# A nanobody against the YcgR PilZ domain, mutant by mutant

The target is the PilZ domain of the flagellar brake protein YcgR from *Janthinobacterium* sp.

Target sequence: QRREFYRVPTPLTAPVSCTVPYTTEGVTIEVATTLHNISGGGVSLVDEKKLLSTTIGLTYQNCKIVLPGSGLITVALQVRNVLELTLTNGKSINRIGCEFINPSNGTLATVQKYIT

Starting nanobody, numbered sequentially rather than by an antibody scheme: EVQLVESGGGLVQPGGSLRLSCAASGRISSILYMAWYRQAPGKGRELVAGIFRYGYTNYADSVKGRFTISRDNAKNTLYLQMNSLRPEDTAVYYCVALILVPPGGGSSPTEPRAYWGQGTLVTVSS

This is the structural model for those sequences.
């Protein structure tokens, strides 16, 4: 039976950053994203620059999330779903739903502190 | 087919300036990041400067304050203004673009691809 995770939206006035290391075809960058929401099981990322692969099942290692008031976590994020959104100004963004892969107990405690 | 064409390289004296250009053409749906890399003889290719779609830039420490990256979005053209040039800036300079291109001619794009230019030689020598 699937366990439910309560998702907490991140406020626009206090955005939560997520830094995703990314290397492709001789180019290495860190992709700066923000969270749309967070739960004990994962996050939803806002990829405004569409730099991240959206392949379902892809795992991004060593992602860094700064949770205000709770701390920094380093996590592996696996892509589970993708929503492409067209904003009112015509700009297209990706919203990427991710699961935590093998998070430590310390990571989970830090996430729970933020959610509470 | 996406093509990147660099220009503006040449021979310049130490302390001089050059402006490199990189024009992107072909089937371009979205340019997400453009950058200059350089490769000196006997060394690996290294980042010089990059610019993201919405204007955020990054620079190698060795060029900060001397080089300026910029982009003309209407022309899909990347520039590198190089001032106060030193002999150690001698290298082949390469333009690269990360471009979101639909796979298979009709599928929604899922990953950006990197497209590299052929390079332009910059020689800084007295």
């Amino acid at each position: 039976q699937r366990r439910e995770f309560y998702r907490v939206p991140t406020p626009l006035t206090a955005p939560v950053s997520c830094t995703v290391p990314y290397t492709t075809e001789g180019v290495t960058i860190e992709v700066a994203t923000t969270l749309h929401n967070i739960s004990g099981g994962g996050v939803s990322l806002v990829d405004e620059k569409k730099l991240l692969s959206t392949t379902i099942g892809l795992t991004y290692q060593n992602c860094k999330i700064v949770l205000p008031g709770s701390g920094l976590i380093t996590v592996a994020l696996q892509v589970r779903n993708v929503l492409e959104l067209t904003l009112t100004n015509g700009k297209s963004i990706n919203r990427i739903g991710c699961e935590f892969i093998n998070p430590s107990n310390g990571t989970l405690a830090t996430v729970q502190k933020y959610i509470t | 087919e996406v093509q990147l064409v660099e220009s503006g390289g040449g021979l310049v004296q130490p302390g001089g300036s050059l402006r490199l250009s990189c024009a992107a053409s072909g089937r371009i749906s979205s340019i997400l990041y453009m950058a200059w890399y350089r490769q000196a003889p006997g060394k690996g290719r290294e980042l010089v400067a990059g610019i993201f779609r919405y204007g955020y830039t990054n620079y190698a420490d060795s060029v900060k304050g001397r080089f300026t990256i910029s982009r003309d979005n209407a022309k899909n053209t990347l520039y590198l203004q190089m001032n106060s040039l030193r002999p150690e800036d001698t290298a082949v300079y390469y333009c690269v673009a990360l471009i979101l291109v639909p796979p298979g001619g009709g599928s929604s794009p899922t990953e950006p691809r990197a497209y590299w230019g052929q390079g332009t030689l910059v020689t800084v020598s007295s």

Every structure and every verdict on binding here comes from prediction, not measurement.

## L98I

The binder's L98, in CDR3, rests against target V27. Swapping in isoleucine is predicted to leave the nanobody about as good a binder as before, so the starting design remains the incumbent, the best so far.

I98 meets target I29 and L51 instead, and the pose shifts. Binder F52 gives up those same residues for target E30, which also gains a hydrogen bond from binder Y56, while binder R53 comes near the like-charged target K91. Gains and losses plausibly cancel.

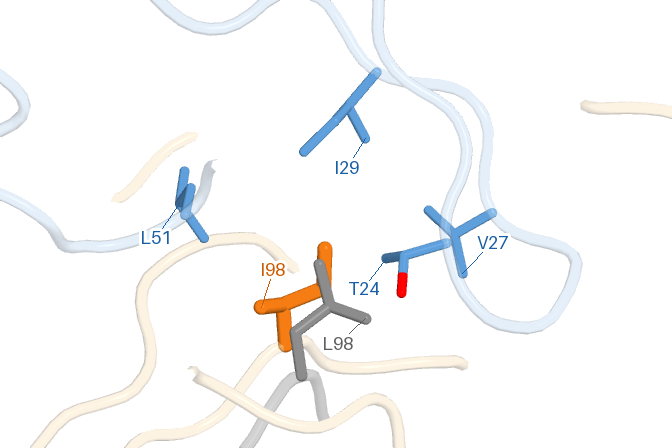
L98I, with the old side chain in gray, the new one in orange, and target T24, V27, I29 and L51 in blue. Each close-up shows one of several predicted models, with close polar atoms joined by dashes; the discussion ignores those that don't recur across predictions.

## F52Y

In CDR2, the binder's F52 lies against target I29 and L51. With tyrosine here, the nanobody is expected to bind slightly more strongly, and this mutant becomes the incumbent.

Y52 keeps the I29 contact and forms a hydrogen bond to the backbone of target E30. That bond probably supplies the small gain, although the ring leaves L51 and binder L98 loses touch with target V27.

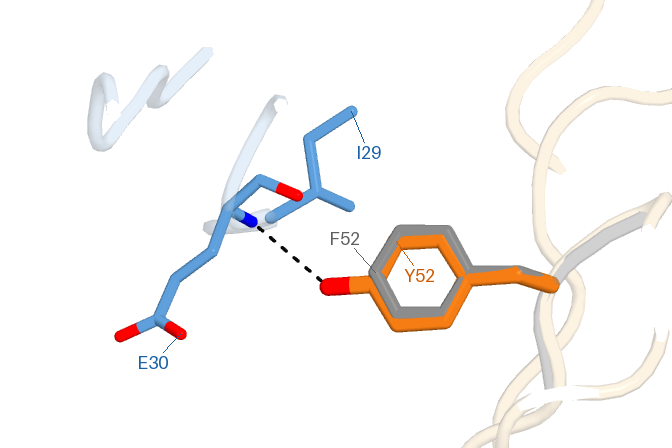
F52Y beside target I29 and E30, with the old binder laid onto the new pose.

## Y52N

Asparagine now replaces binder Y52, which touches target I29 and bonds to the E30 backbone. The predicted hold on the target is far looser, and the incumbent keeps its tyrosine.

The mutant cannot be placed reliably, so there are no new contacts to read. Asparagine can form hydrogen bonds, but it likely lacks the reach and broad nonpolar face that either aromatic ring offers I29.

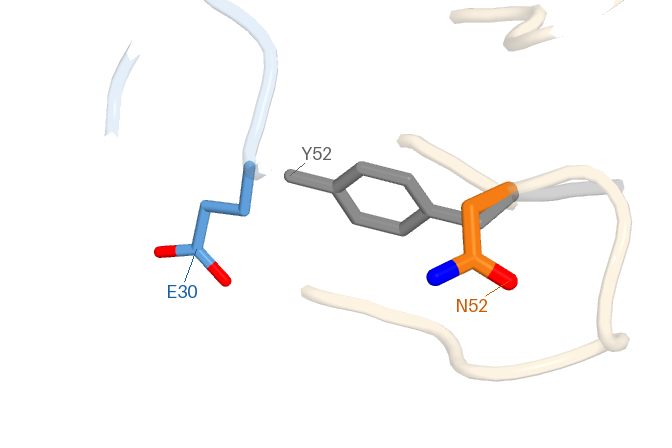
Y52N near target E30, with the old binder superimposed on the new pose.

## P109Q

The binder's P109, in CDR3, only grazes target T54. Putting glutamine there makes a weaker binder by prediction, and the incumbent stands.

No trustworthy pose emerges. Removing a proline can make a loop more flexible, but so faint a contact does not explain the result.

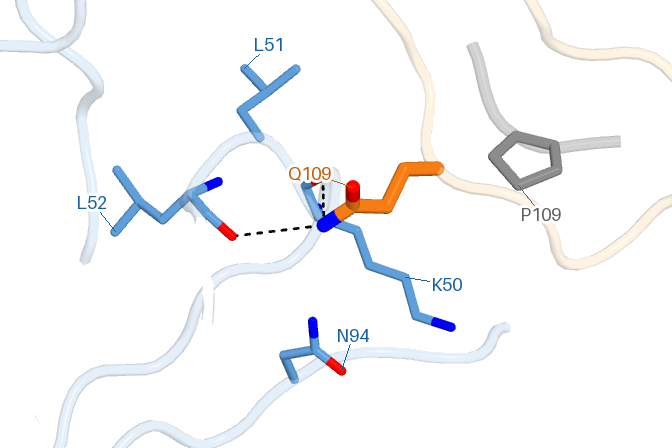
P109Q with target K50, L51, L52 and N94, the old binder overlaid on the new pose.

## Y33M, E111S, P112Y and A114K

Binder Y33, in CDR1, sits against target V27 and I29. In CDR3, E111 brushes target S53, P112 meets target Y22, and A114 both touches target E25 and bonds to it through its own backbone. If these become methionine, serine, tyrosine and lysine respectively, the nanobody is expected to bind far less strongly. None is carried forward.

The pose is too uncertain to interpret. Losing the ring at 33 or crowding the target at 112 and 114 could each hurt, but the blame cannot be divided.

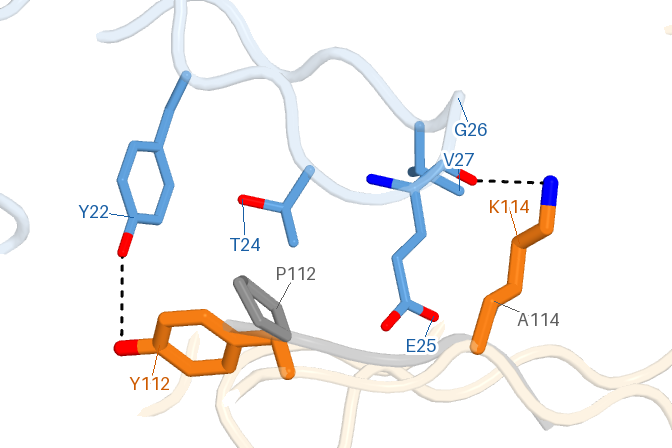
A114K and P112Y near target Y22, T24, E25, G26 and V27, with the old binder laid onto the new pose.

## L32I and S108Y

This mutant puts isoleucine at binder L32, a CDR1 residue touching target L51, and tyrosine at S108, a CDR3 residue with no lasting target contact. The computed hold is far tighter, and both substitutions enter the incumbent.

I32 still touches L51, while Y108 reaches target T54 and N94. Binder Y54 and L100 also close in on L51, and binder L98 meets target T24, although the salt bridge from binder R113 to target E25 is lost. Better burial of nonpolar L51 and a wider CDR3 footprint are plausible causes, but neither substitution is tested alone.

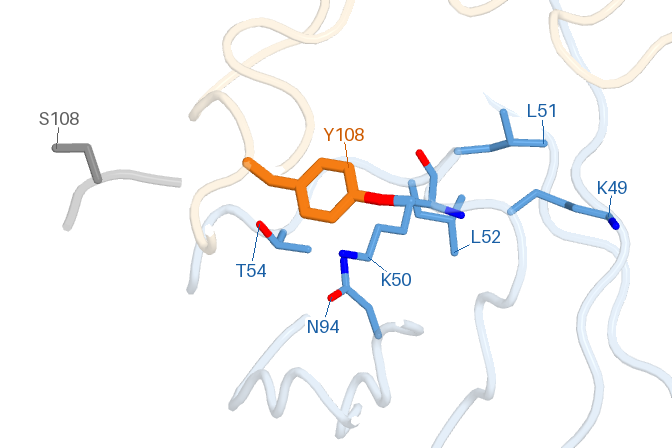
S108Y among target K49 to L52, T54 and N94, with the old binder overlaid on the new pose.

## Y52F, Y56S, G104P and Y108T

Binder Y52 now touches target I29 and L51 and bonds to the E30 backbone, while Y108 lies against target T54 and N94. Binder Y56 (CDR2) and G104 (CDR3) have no regular partner. Swapping in all four substitutions leaves a binder predicted to be about equally good, so the incumbent stays.

F52 keeps both nonpolar contacts without the hydrogen bond, and T108 keeps only T54. Binder Y54 leaves target L51, but binder S107 bonds to target E84, the binder's P109 backbone bonds to target T54, and the R113 salt bridge returns. These gains may offset what the tyrosines provide.

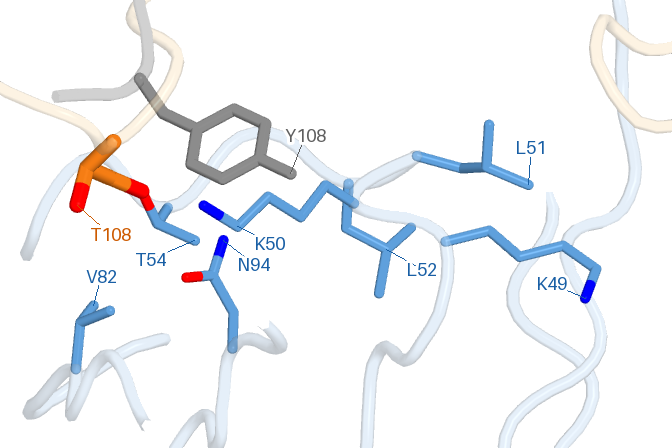
Y108T with target K49 to L52, T54, V82 and N94.

## G106S

The binder's G106, in CDR3, makes no consistent contact with the target. Edited to serine, it should by prediction let the nanobody bind about as strongly, and the substitution is not kept.

S106 finds no partner either. Binder Y108 loses target T54 and N94, while binder P109 settles against target T54 and T55 and binder R53 bonds to the backbone of target K50. This looks like an even trade.

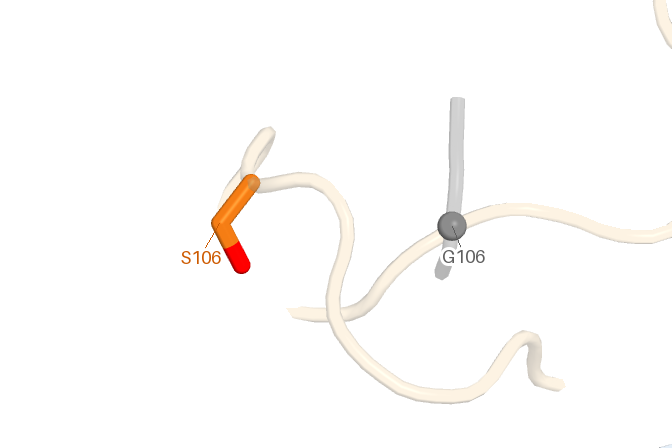
G106S, with the old binder laid onto the new pose and no target residue close enough to draw.

## Y52F, I99K, G104S and Y108T

Here binder Y52 loses the hydroxyl that bonds to target E30, and Y108 loses the ring that lies by target T54 and N94. The CDR3 residues I99 and G104, neither in steady contact, become lysine and serine. The modelled hold is neither clearly tighter nor looser, and the incumbent is unchanged.

F52 retains target I29 and L51, while K99, S104 and T108 have no stable partners. Binder L100 leaves target L51 and binder P112 leaves target Y22. New hydrogen bonds, from binder R53 to the target's K50 backbone and binder T110 to target T55, may compensate.

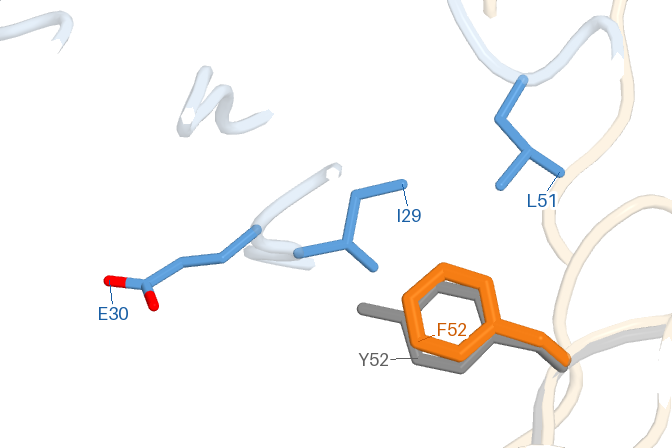
Y52F beside target I29, E30 and L51.

## L98Q, Y108Q, T110Y and R113D

All four substitutions fall in the binder's CDR3. L98 nestles among target Y22, T24 and I29, and Y108 touches target T54 and N94. The backbone of T110 bonds to target S53 and T55, and R113 skims target T24 and E25. Swapping in this set gives a far weaker predicted binder, which is dropped.

There is no dependable pose to inspect. Polar glutamine may suit the surroundings of 98 poorly, tyrosine may crowd the bonds at 110, and aspartate may repel E25. This mutant cannot distinguish those possibilities.

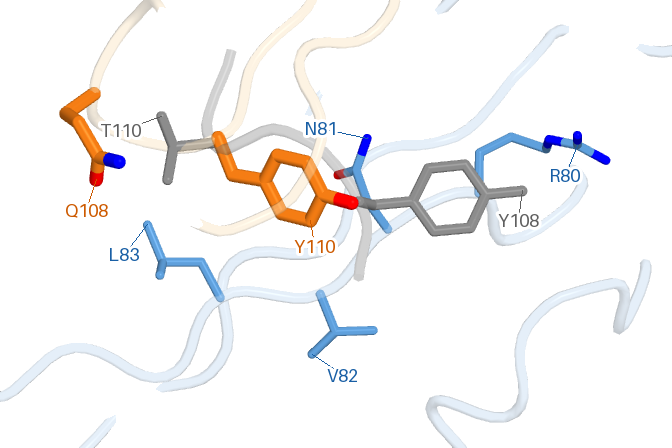
T110Y and Y108Q with target R80, N81, V82 and L83, the old binder superimposed on the new pose.

## S30G and P109Q

Binder S30, in CDR1, has no steady partner, and P109 lightly brushes target T54 and T55. With glycine and glutamine in their places, the nanobody is expected to bind about as strongly, so the incumbent remains.

G30 stays out of contact, while Q109 bonds to the backbone of target I56. Binder Y108 trades its packing against target T54 and N94 for a backbone hydrogen bond to T54. P109Q alone hurts the earlier design, so its effect seems to depend on the surrounding sequence.

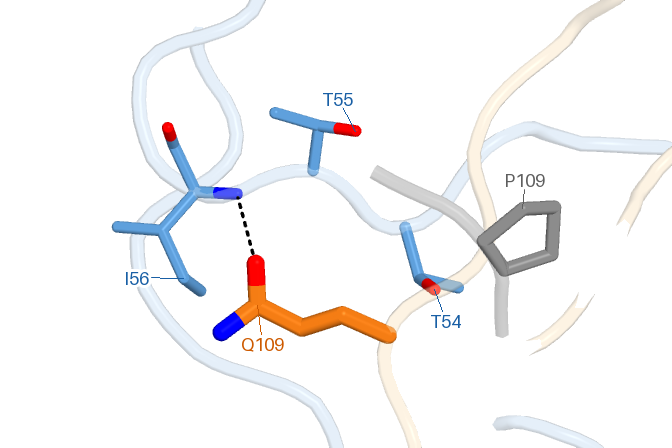
P109Q beside target T54, T55 and I56, with the old binder overlaid on the new pose.

## I99K, P103V, P109Q and P112R

In the binder's CDR3, I99 and P103 lack regular contacts, P109 grazes target T54 and T55, and P112 rests against target Y22, T24 and S53. They become lysine, valine, glutamine and arginine. The predicted hold is tighter, and all four pass into the incumbent.

K99 and V103 still have no steady partners. Q109 lies along target T54, T55 and I56 and bonds to the I56 backbone. R112 keeps proline's neighbours and adds a hydrogen bond to target T24, which binder A114 now touches too. The closer fit around 109 is a plausible contributor, though no single substitution can claim the gain.

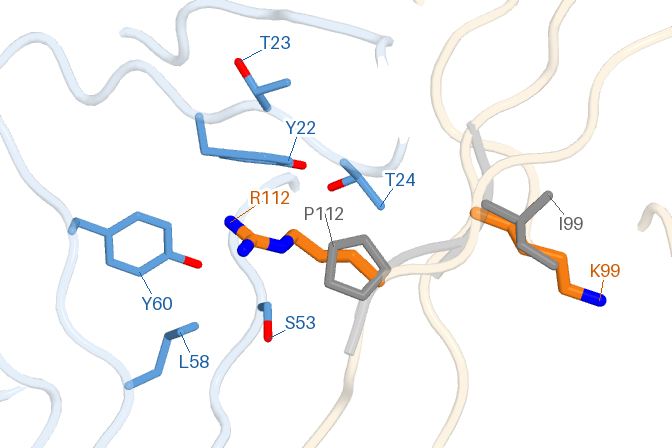
P112R and I99K with target Y22, T23, T24, S53, L58 and Y60.

## L98Y

Binder L98 sits among target Y22, T24 and I29. Swapping in tyrosine is predicted to leave a far weaker binder, and leucine stays.

The mutant has no reliable placement. Since isoleucine is tolerated in the starting design, a reasonable inference is that this site accepts a medium aliphatic side chain but has too little room for tyrosine's ring.

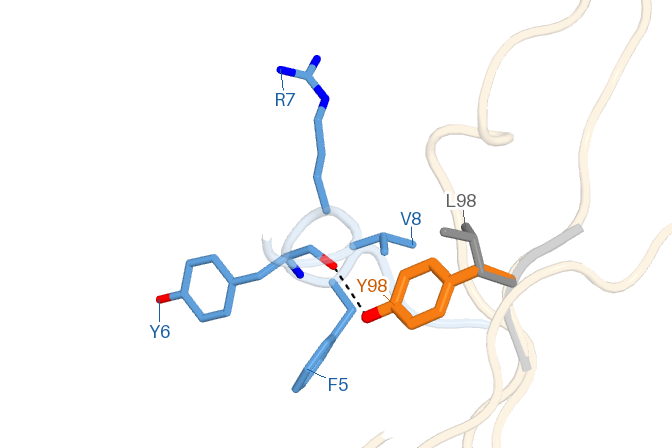
L98Y with target F5, Y6, R7 and V8, the old binder laid onto the new pose.

## G106S and R112P

Binder G106 has no lasting contact, while R112 touches target Y22, T24 and S53 and bonds to T24. If they become serine and proline, the nanobody is expected to bind about as strongly, and the incumbent is retained.

S106 gains no partner, and P112 touches the same residues without the hydrogen bond. Some packing is lost elsewhere, including that of binder Q109 against target T54. Arginine's bond therefore seems dispensable.

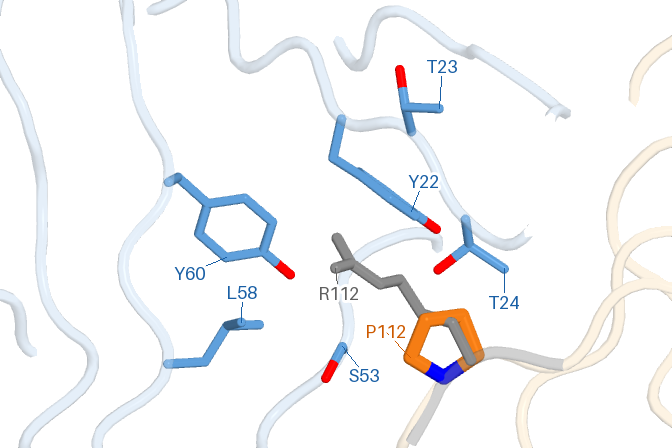
R112P with target Y22, T23, T24, S53, L58 and Y60.

## The final design

The best design carries L32I, F52Y, I99K, P103V, S108Y, P109Q and P112R. It is predicted to bind far better than the start, with a confidently modelled interface.

Final sequence: EVQLVESGGGLVQPGGSLRLSCAASGRISSIIYMAWYRQAPGKGRELVAGIYRYGYTNYADSVKGRFTISRDNAKNTLYLQMNSLRPEDTAVYYCVALKLVPVGGGSYQTERRAYWGQGTLVTVSS

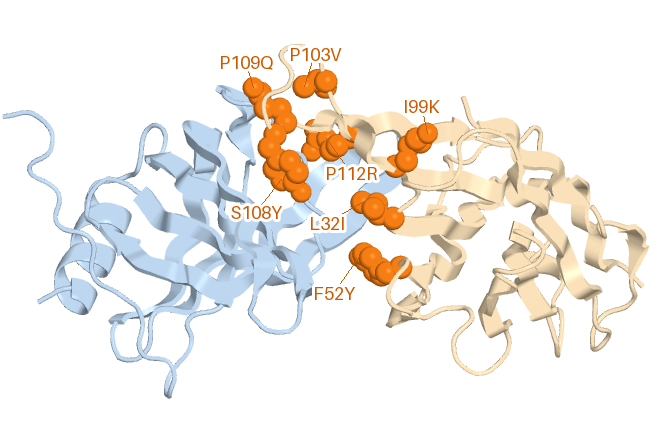
The whole final complex, with the target in pale blue, the binder in pale orange and the side chains that differ from the start as orange spheres.

## What this target wants from a binder

The predictions favor nonpolar cover for target V27, I29 and L51. Binder Y33, V96 and W116 meet V27, while binder I32, Y52, Y54 and L100 gather around L51. At binder position 52 they favor an aromatic ring against I29, with a slight edge for tyrosine. At 98 they favor a leucine-sized aliphatic side chain.

They also favor hydrogen bonds to the target's backbone: binder W116 to target E25, Y37 to T28, Y52 to E30 and Q109 to I56. Binder residues 108 to 110 follow the target loop from S53 to I56, with T110 bonding largely through its own backbone. Tyrosine at 108 and glutamine at 109 both arrive in improved mutants, but threonine at 108 is tolerated alongside other substitutions, and glutamine's value appears to depend on context. Either proline or arginine serves at 112, against target Y22 and T24.

Binder positions 30, 56, 99, 103, 104 and 106 accept the substitutions tried, and the salt bridge to target E25 appears optional. The predictions argue against a small polar residue at 52 or a bulky ring at 98, and against replacing several contacting residues at once with side chains of very different size or charge.